# Tuning a minibinder against a Rhodococcus PhoU domain

The target was a PhoU domain-containing protein from Rhodococcus, possibly just one domain of it. The site was a largely helical surface with flanking loops, mixing hydrophobic and charged side chains.

Target sequence: MRLNFQEQLDELTDRLASMCHLAEQAIEAATDALTQADLPTAEKVFDLNEQIEALRGPCEEQAMALLALQAPVARDLRQVVTGVHLVTDLSRMGGLAQHVAESVRRRHAAHVAAEDTQPLLARMGRTAGELARLAEQVLRTHDPRTPDMVQELMFGHRWGLVL

Starting binder, 88 residues in three helices: MDEYREEFERFMEEFEEILENGGTPDGREEVAAKLREIAYRWQELQAEAASLELSPDYDSEEVKELRRDLREFINQLFWHEFPELLAA

Every structure and effect described here came from computational prediction of the interface, not from measurement. Each round made one or more swaps in the binder and compared the variant with the reference, the best design so far, initially the starting binder.

## Round 1: Phe78 and Pro83

Helix 3 received leucine in place of Phe78, which had contacted target Leu131, and arginine in place of Pro83, which had touched target Met154. The pair was predicted to weaken binding and was dropped. The variant could not be placed reliably, and neither swap could be blamed individually.

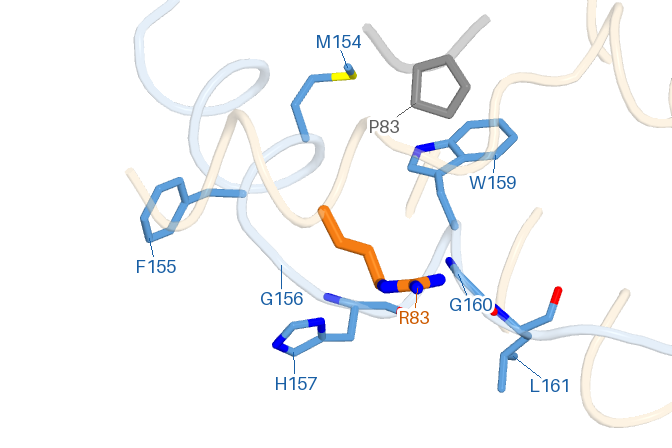
Arginine in place of Pro83, overlaid on the earlier pose near target Met154 and Trp159, with the old side chain gray, the new orange and target residues blue. The close-ups each come from a single predicted structure, whose polar contacts are dashed; the text follows the consensus of the predictions, so the two can differ.

## Round 2: Leu70

Asparagine went in place of Leu70, which lay against target Met124 from helix 3. This was predicted to be very damaging. No dependable pose emerged, but a small polar amide was probably a poor partner for methionine.

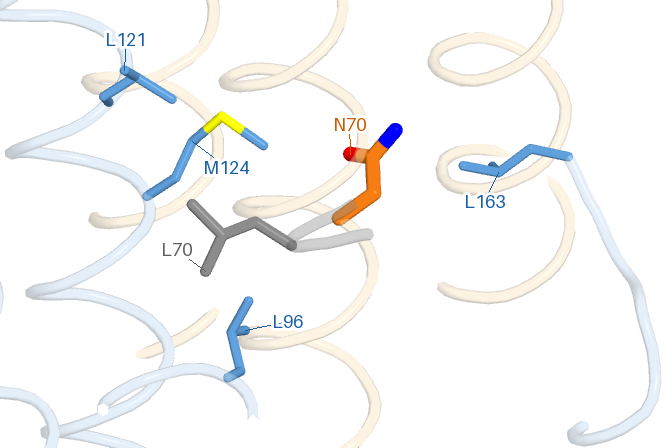
Asparagine in place of Leu70, overlaid near target Leu96 and Met124.

## Round 3: Glu84

Lysine was tried in place of Glu84, a helix 3 residue that touched target Thr82 and hydrogen-bonded to His85. The variant was predicted to bind more weakly. Its pose was uncertain; a positive charge may have been unwelcome beside the histidine.

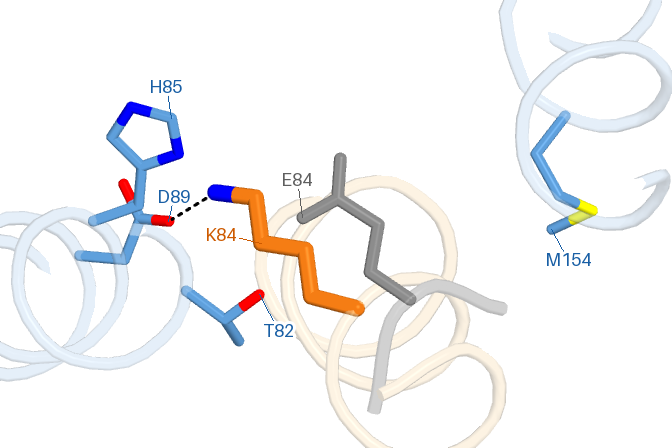
Lysine in place of Glu84, with target Thr82 and His85.

## Round 4: Glu62

In helix 3, Glu62 formed salt bridges with target Arg106 and Arg107 and a hydrogen bond with Ser103. Arginine in place of Glu62 was computed to be highly unfavorable. The complex was poorly defined, plausibly because charge attraction had become repulsion.

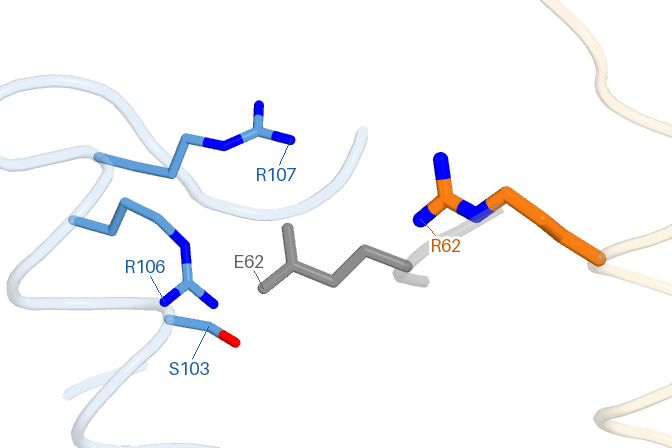
Arginine in place of Glu62, overlaid near target Ser103, Arg106 and Arg107.

## Round 5: Arg28 and Glu48

Tyrosine went in place of both Arg28, a loop residue hydrogen-bonded to target Thr146, and Glu48, which touched target Leu120 and paired with Arg123 from helix 2. Predicted binding weakened sharply, leaving no trustworthy pose. Losing the salt bridge may have contributed, though the swaps were not separated.

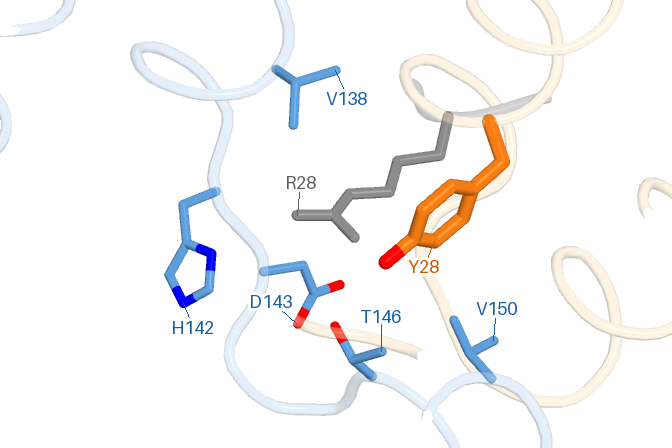
Tyrosine in place of Arg28, overlaid near target Asp143 and Thr146.

## Round 6: Arg41

Glutamate was put in place of Arg41, the helix 2 salt-bridge partner of target Glu130. The swap was predicted to be harmful. The new contacts were uncertain, but facing carboxylates would be expected to repel.

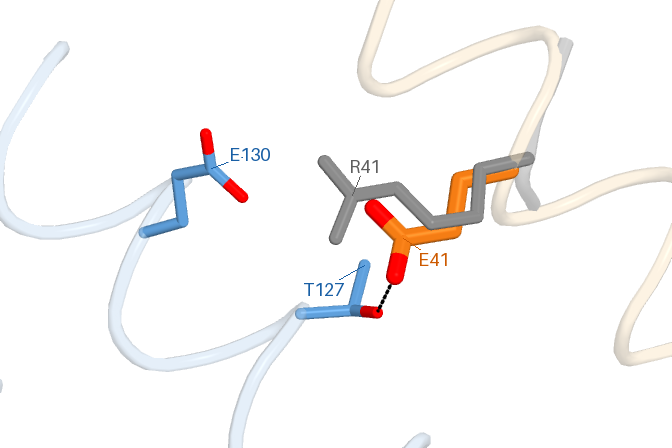
Glutamate in place of Arg41, with target Thr127 and Glu130.

## Round 7: Leu52

Leu52 in helix 2 rested on target Leu120. Asparagine in place of Leu52 was predicted to weaken binding greatly. With no reliable pose to inspect, the loss of a hydrophobic contact between leucines was the simplest guess.

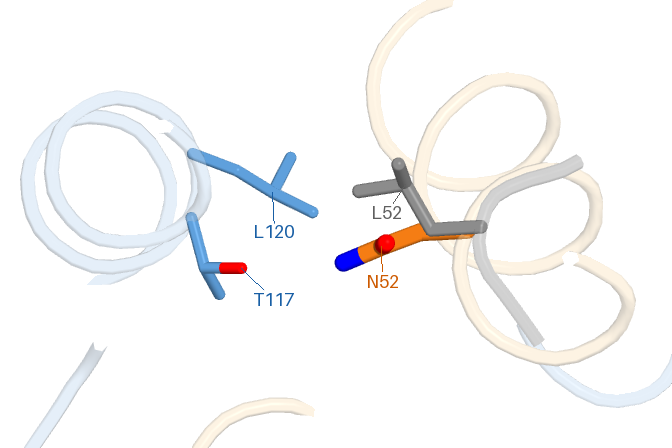
Asparagine in place of Leu52, with target Thr117 and Leu120.

## Round 8: Phe73

Glutamine went in place of Phe73, whose ring reached from helix 3 to target Met93, Leu96 and Ala128. The variant was predicted to bind far more weakly and had no clear placement. A flexible amide presumably could not fill that nonpolar patch as the ring had.

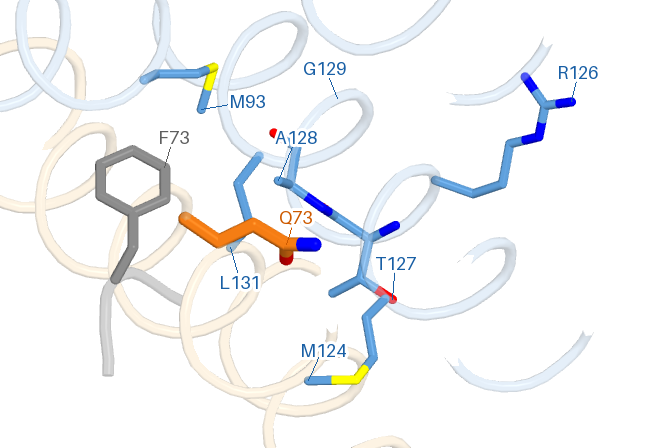
Glutamine in place of Phe73, overlaid near target Met93 and Ala128.

## Round 9: Phe78 and Phe82

Helix 3 took tyrosine in place of both Phe78 and Phe82. Each had touched target Leu131, and Phe82 also met Leu134 and Ala135. The combination was computed to be strongly unfavorable, and its pose was doubtful. One or both hydroxyls may have suited these greasy surroundings badly.

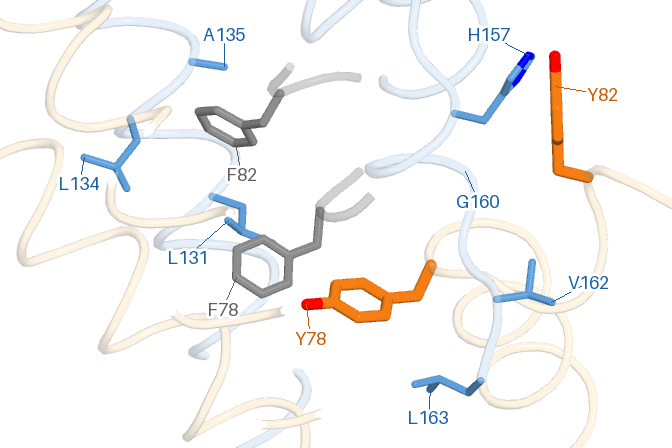
Tyrosines in place of Phe78 and Phe82, overlaid near target Leu131, Leu134 and Ala135.

## Round 10: Gln46 and His80

Isoleucine went in place of Gln46, which grazed target Leu163 from helix 2, and alanine in place of His80, a helix 3 residue without a consistent target partner. Together they were predicted to be severely damaging. No credible pose resulted, and the sparse original contacts did not explain why.

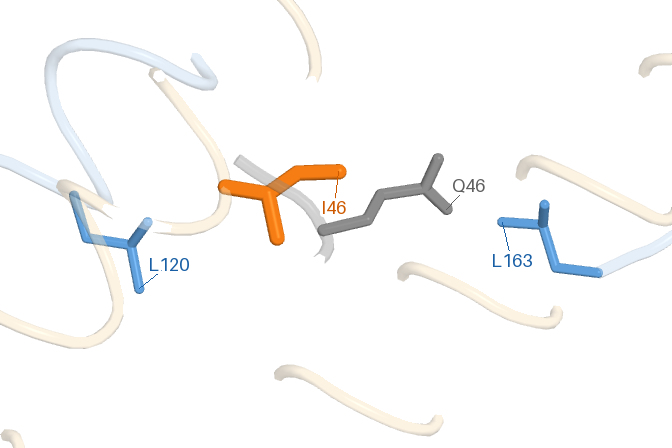
Isoleucine in place of Gln46, overlaid near target Leu120 and Leu163.

## Round 11: Arg71 and Phe82

Helix 3 received lysine in place of Arg71, which brushed target Met124, and alanine in place of Phe82, the neighbor of target Leu131, Leu134 and Ala135. Predicted binding fell steeply, and the pose became unreliable. Removing the ring may have left a gap, although lysine could have contributed too.

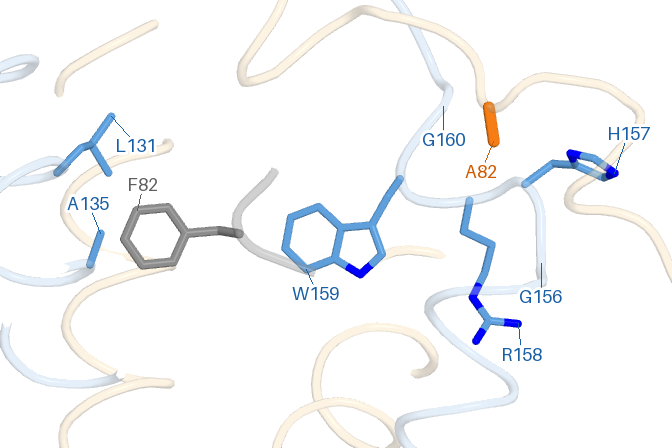
Alanine in place of Phe82, overlaid near target Leu131 and Ala135.

## Round 12: Glu62 and Phe73

Tyrosine went in place of Glu62, partner to target Ser103, Arg106 and Arg107, and asparagine in place of Phe73, which covered target Met93, Leu96 and Ala128. The pair was predicted to be very harmful, with no convincing pose. Lost charge pairing, lost nonpolar bulk or both could have been responsible. The starting binder remained the reference.

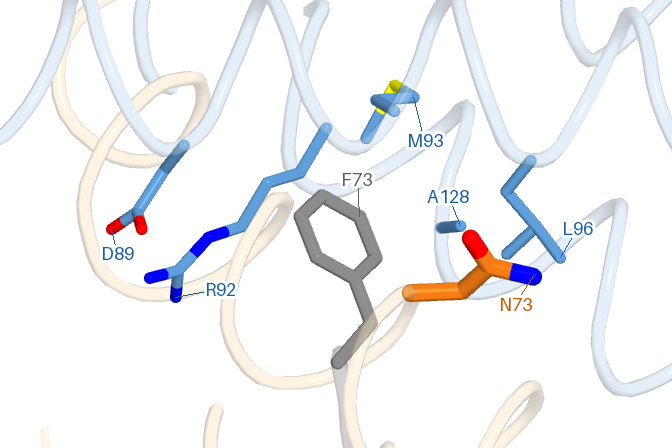
Asparagine in place of Phe73, overlaid near target Met93, Leu96 and Ala128.

## Round 13: Gln76

Isoleucine was tried in place of Gln76, which only skimmed target Asp89 from helix 3. This was predicted to strengthen binding, and the variant became the reference. Ile76 nestled against target Asp89, Arg92 and Met93, while binder Leu66 gained contact with target Leu34. The branched hydrocarbon probably extended the nonpolar contact around Met93.

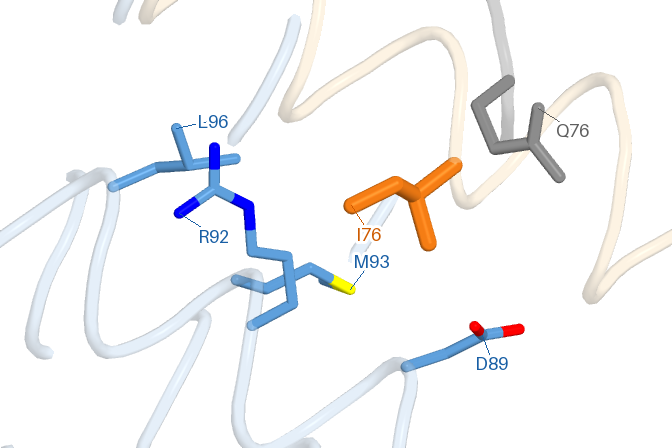
Isoleucine in place of Gln76, with target Asp89, Arg92 and Met93.

## Round 14: Glu81

Lysine went in place of Glu81, which touched target Leu86, Asp89 and Leu90 from helix 3, its charge close to that of Asp89. The swap was predicted to be tolerated without benefit and was not kept. Lys81 formed a salt bridge with Asp89 but no longer touched Leu90. Lost contacts there and elsewhere may have offset the better charge match.

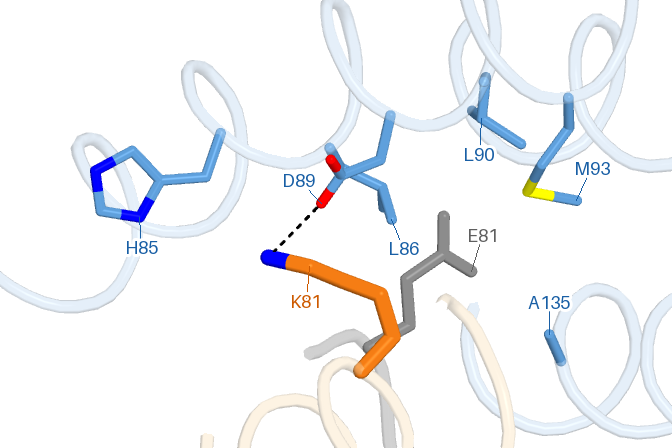
Lysine in place of Glu81, with target Leu86, Asp89 and Leu90.

## Round 15: Glu37

Glu37 in helix 2 had no lasting contact with the target. Aspartate in place of Glu37 was computed to be unfavorable and was discarded. Asp37 also lacked a partner, so direct contacts offered no explanation. Helix 1 contacts were reshuffled, and aspartate's lower helix propensity may have played a part.

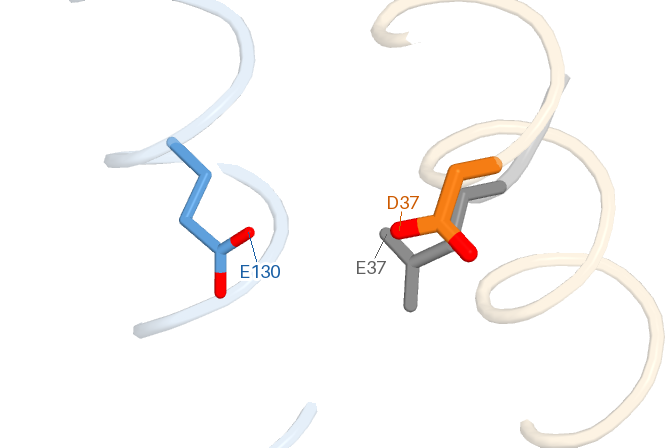
Aspartate in place of Glu37, with target Glu130.

## Round 16: Arg28 and Phe78

Asparagine went in place of Arg28, which now touched target Thr146 and hydrogen-bonded to the Arg145 backbone, and glutamine in place of Phe78, which met target Leu131 and Trp159. The pair was predicted to be harmless but no better, so the reference stood. The binder shifted, leaving Asn28 grazing target Asp143 and Gln78 grazing Asp89. New contacts, including binder Phe73 with target Ala23, perhaps compensated.

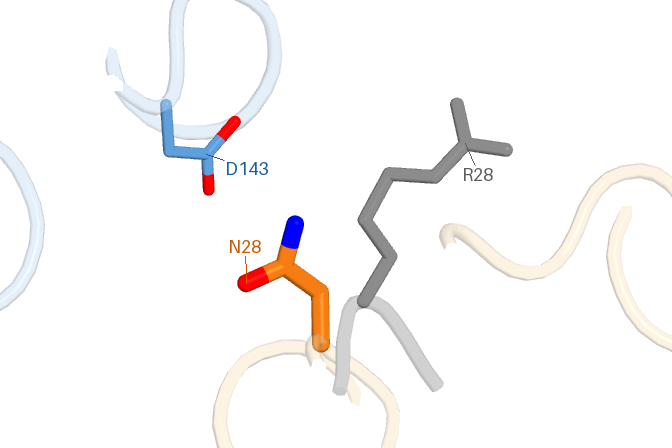
Asparagine in place of Arg28 near target Asp143, with the old binder overlaid on the new pose.

## Round 17: Glu84

Leucine was put in place of Glu84, which lay against target Thr82 and His85. Predicted binding was essentially unchanged, and the swap was left behind. Leu84 touched only His85, while binder His80 gained a hydrogen bond to target Asp89. The acid seemed dispensable here, suggesting that lysine's earlier penalty came from what it introduced.

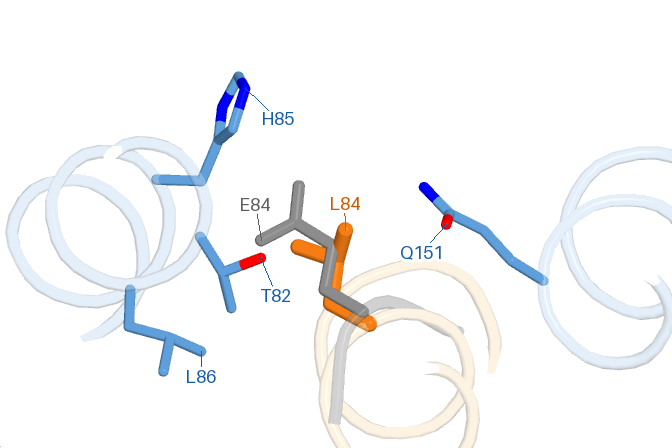
Leucine in place of Glu84, with target Thr82 and His85.

## Round 18: Glu65 and Pro83

Helix 3 took isoleucine in place of Glu65, which brushed target His99 and Arg106, and arginine in place of Pro83, which touched target Met154. The variant was predicted to bind much more tightly and became the reference. Ile65 only grazed His99, whereas Arg83 hydrogen-bonded to target Thr82 and contacted Pro147 and Gln151. Arginine's reach and proline's removal from a helix may have helped, but neither swap was tested alone. Arg83 had also appeared in round 1's losing pair, so context seemed to matter.

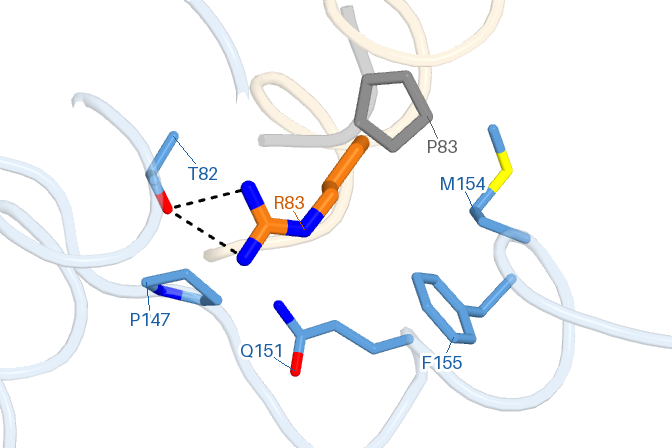
Arginine in place of Pro83, with target Thr82, Pro147 and Gln151.

## The resulting design

The best design carried Ile76 from round 13 and Ile65 and Arg83 from round 18. It was predicted to bind far more tightly than the starting binder, with a confidently modelled interface.

Final sequence: MDEYREEFERFMEEFEEILENGGTPDGREEVAAKLREIAYRWQELQAEAASLELSPDYDSEEVKILRRDLREFINILFWHEFRELLAA

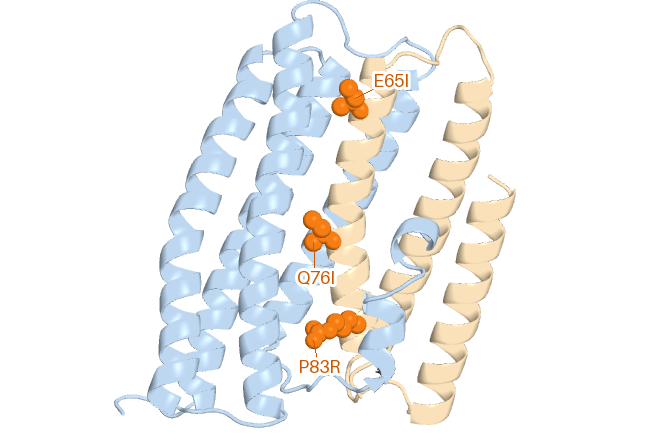
The final complex, target pale blue and binder pale orange, with changed side chains as orange spheres.

## What this target wants

The predictions favored a hydrophobic center on helix 3: binder Leu70 against target Met124, Phe73 against Met93, Leu96 and Ala128, and Ile76 beside Met93. They also favored leucine at binder position 52, although its contact with target Leu120 was not evident in the final model.

Around that center, they favored matched charges, with an acid at binder position 62 facing target Arg106 and Arg107, and a base at 41 facing Glu130. Ile65 and Arg83 were favored as a pair. Keeping binder Glu48 and Phe82 looked prudent, though both were changed only alongside other swaps.

The predictions disfavored polar amides at binder positions 52, 70 and 73, charge reversal at 41, 62 and 84, and aspartate at 37. Lysine at 81, leucine at 84, and Asn28 with Gln78 were tolerated without predicted gain, so an added salt bridge or hydrophobic side chain did not guarantee improvement.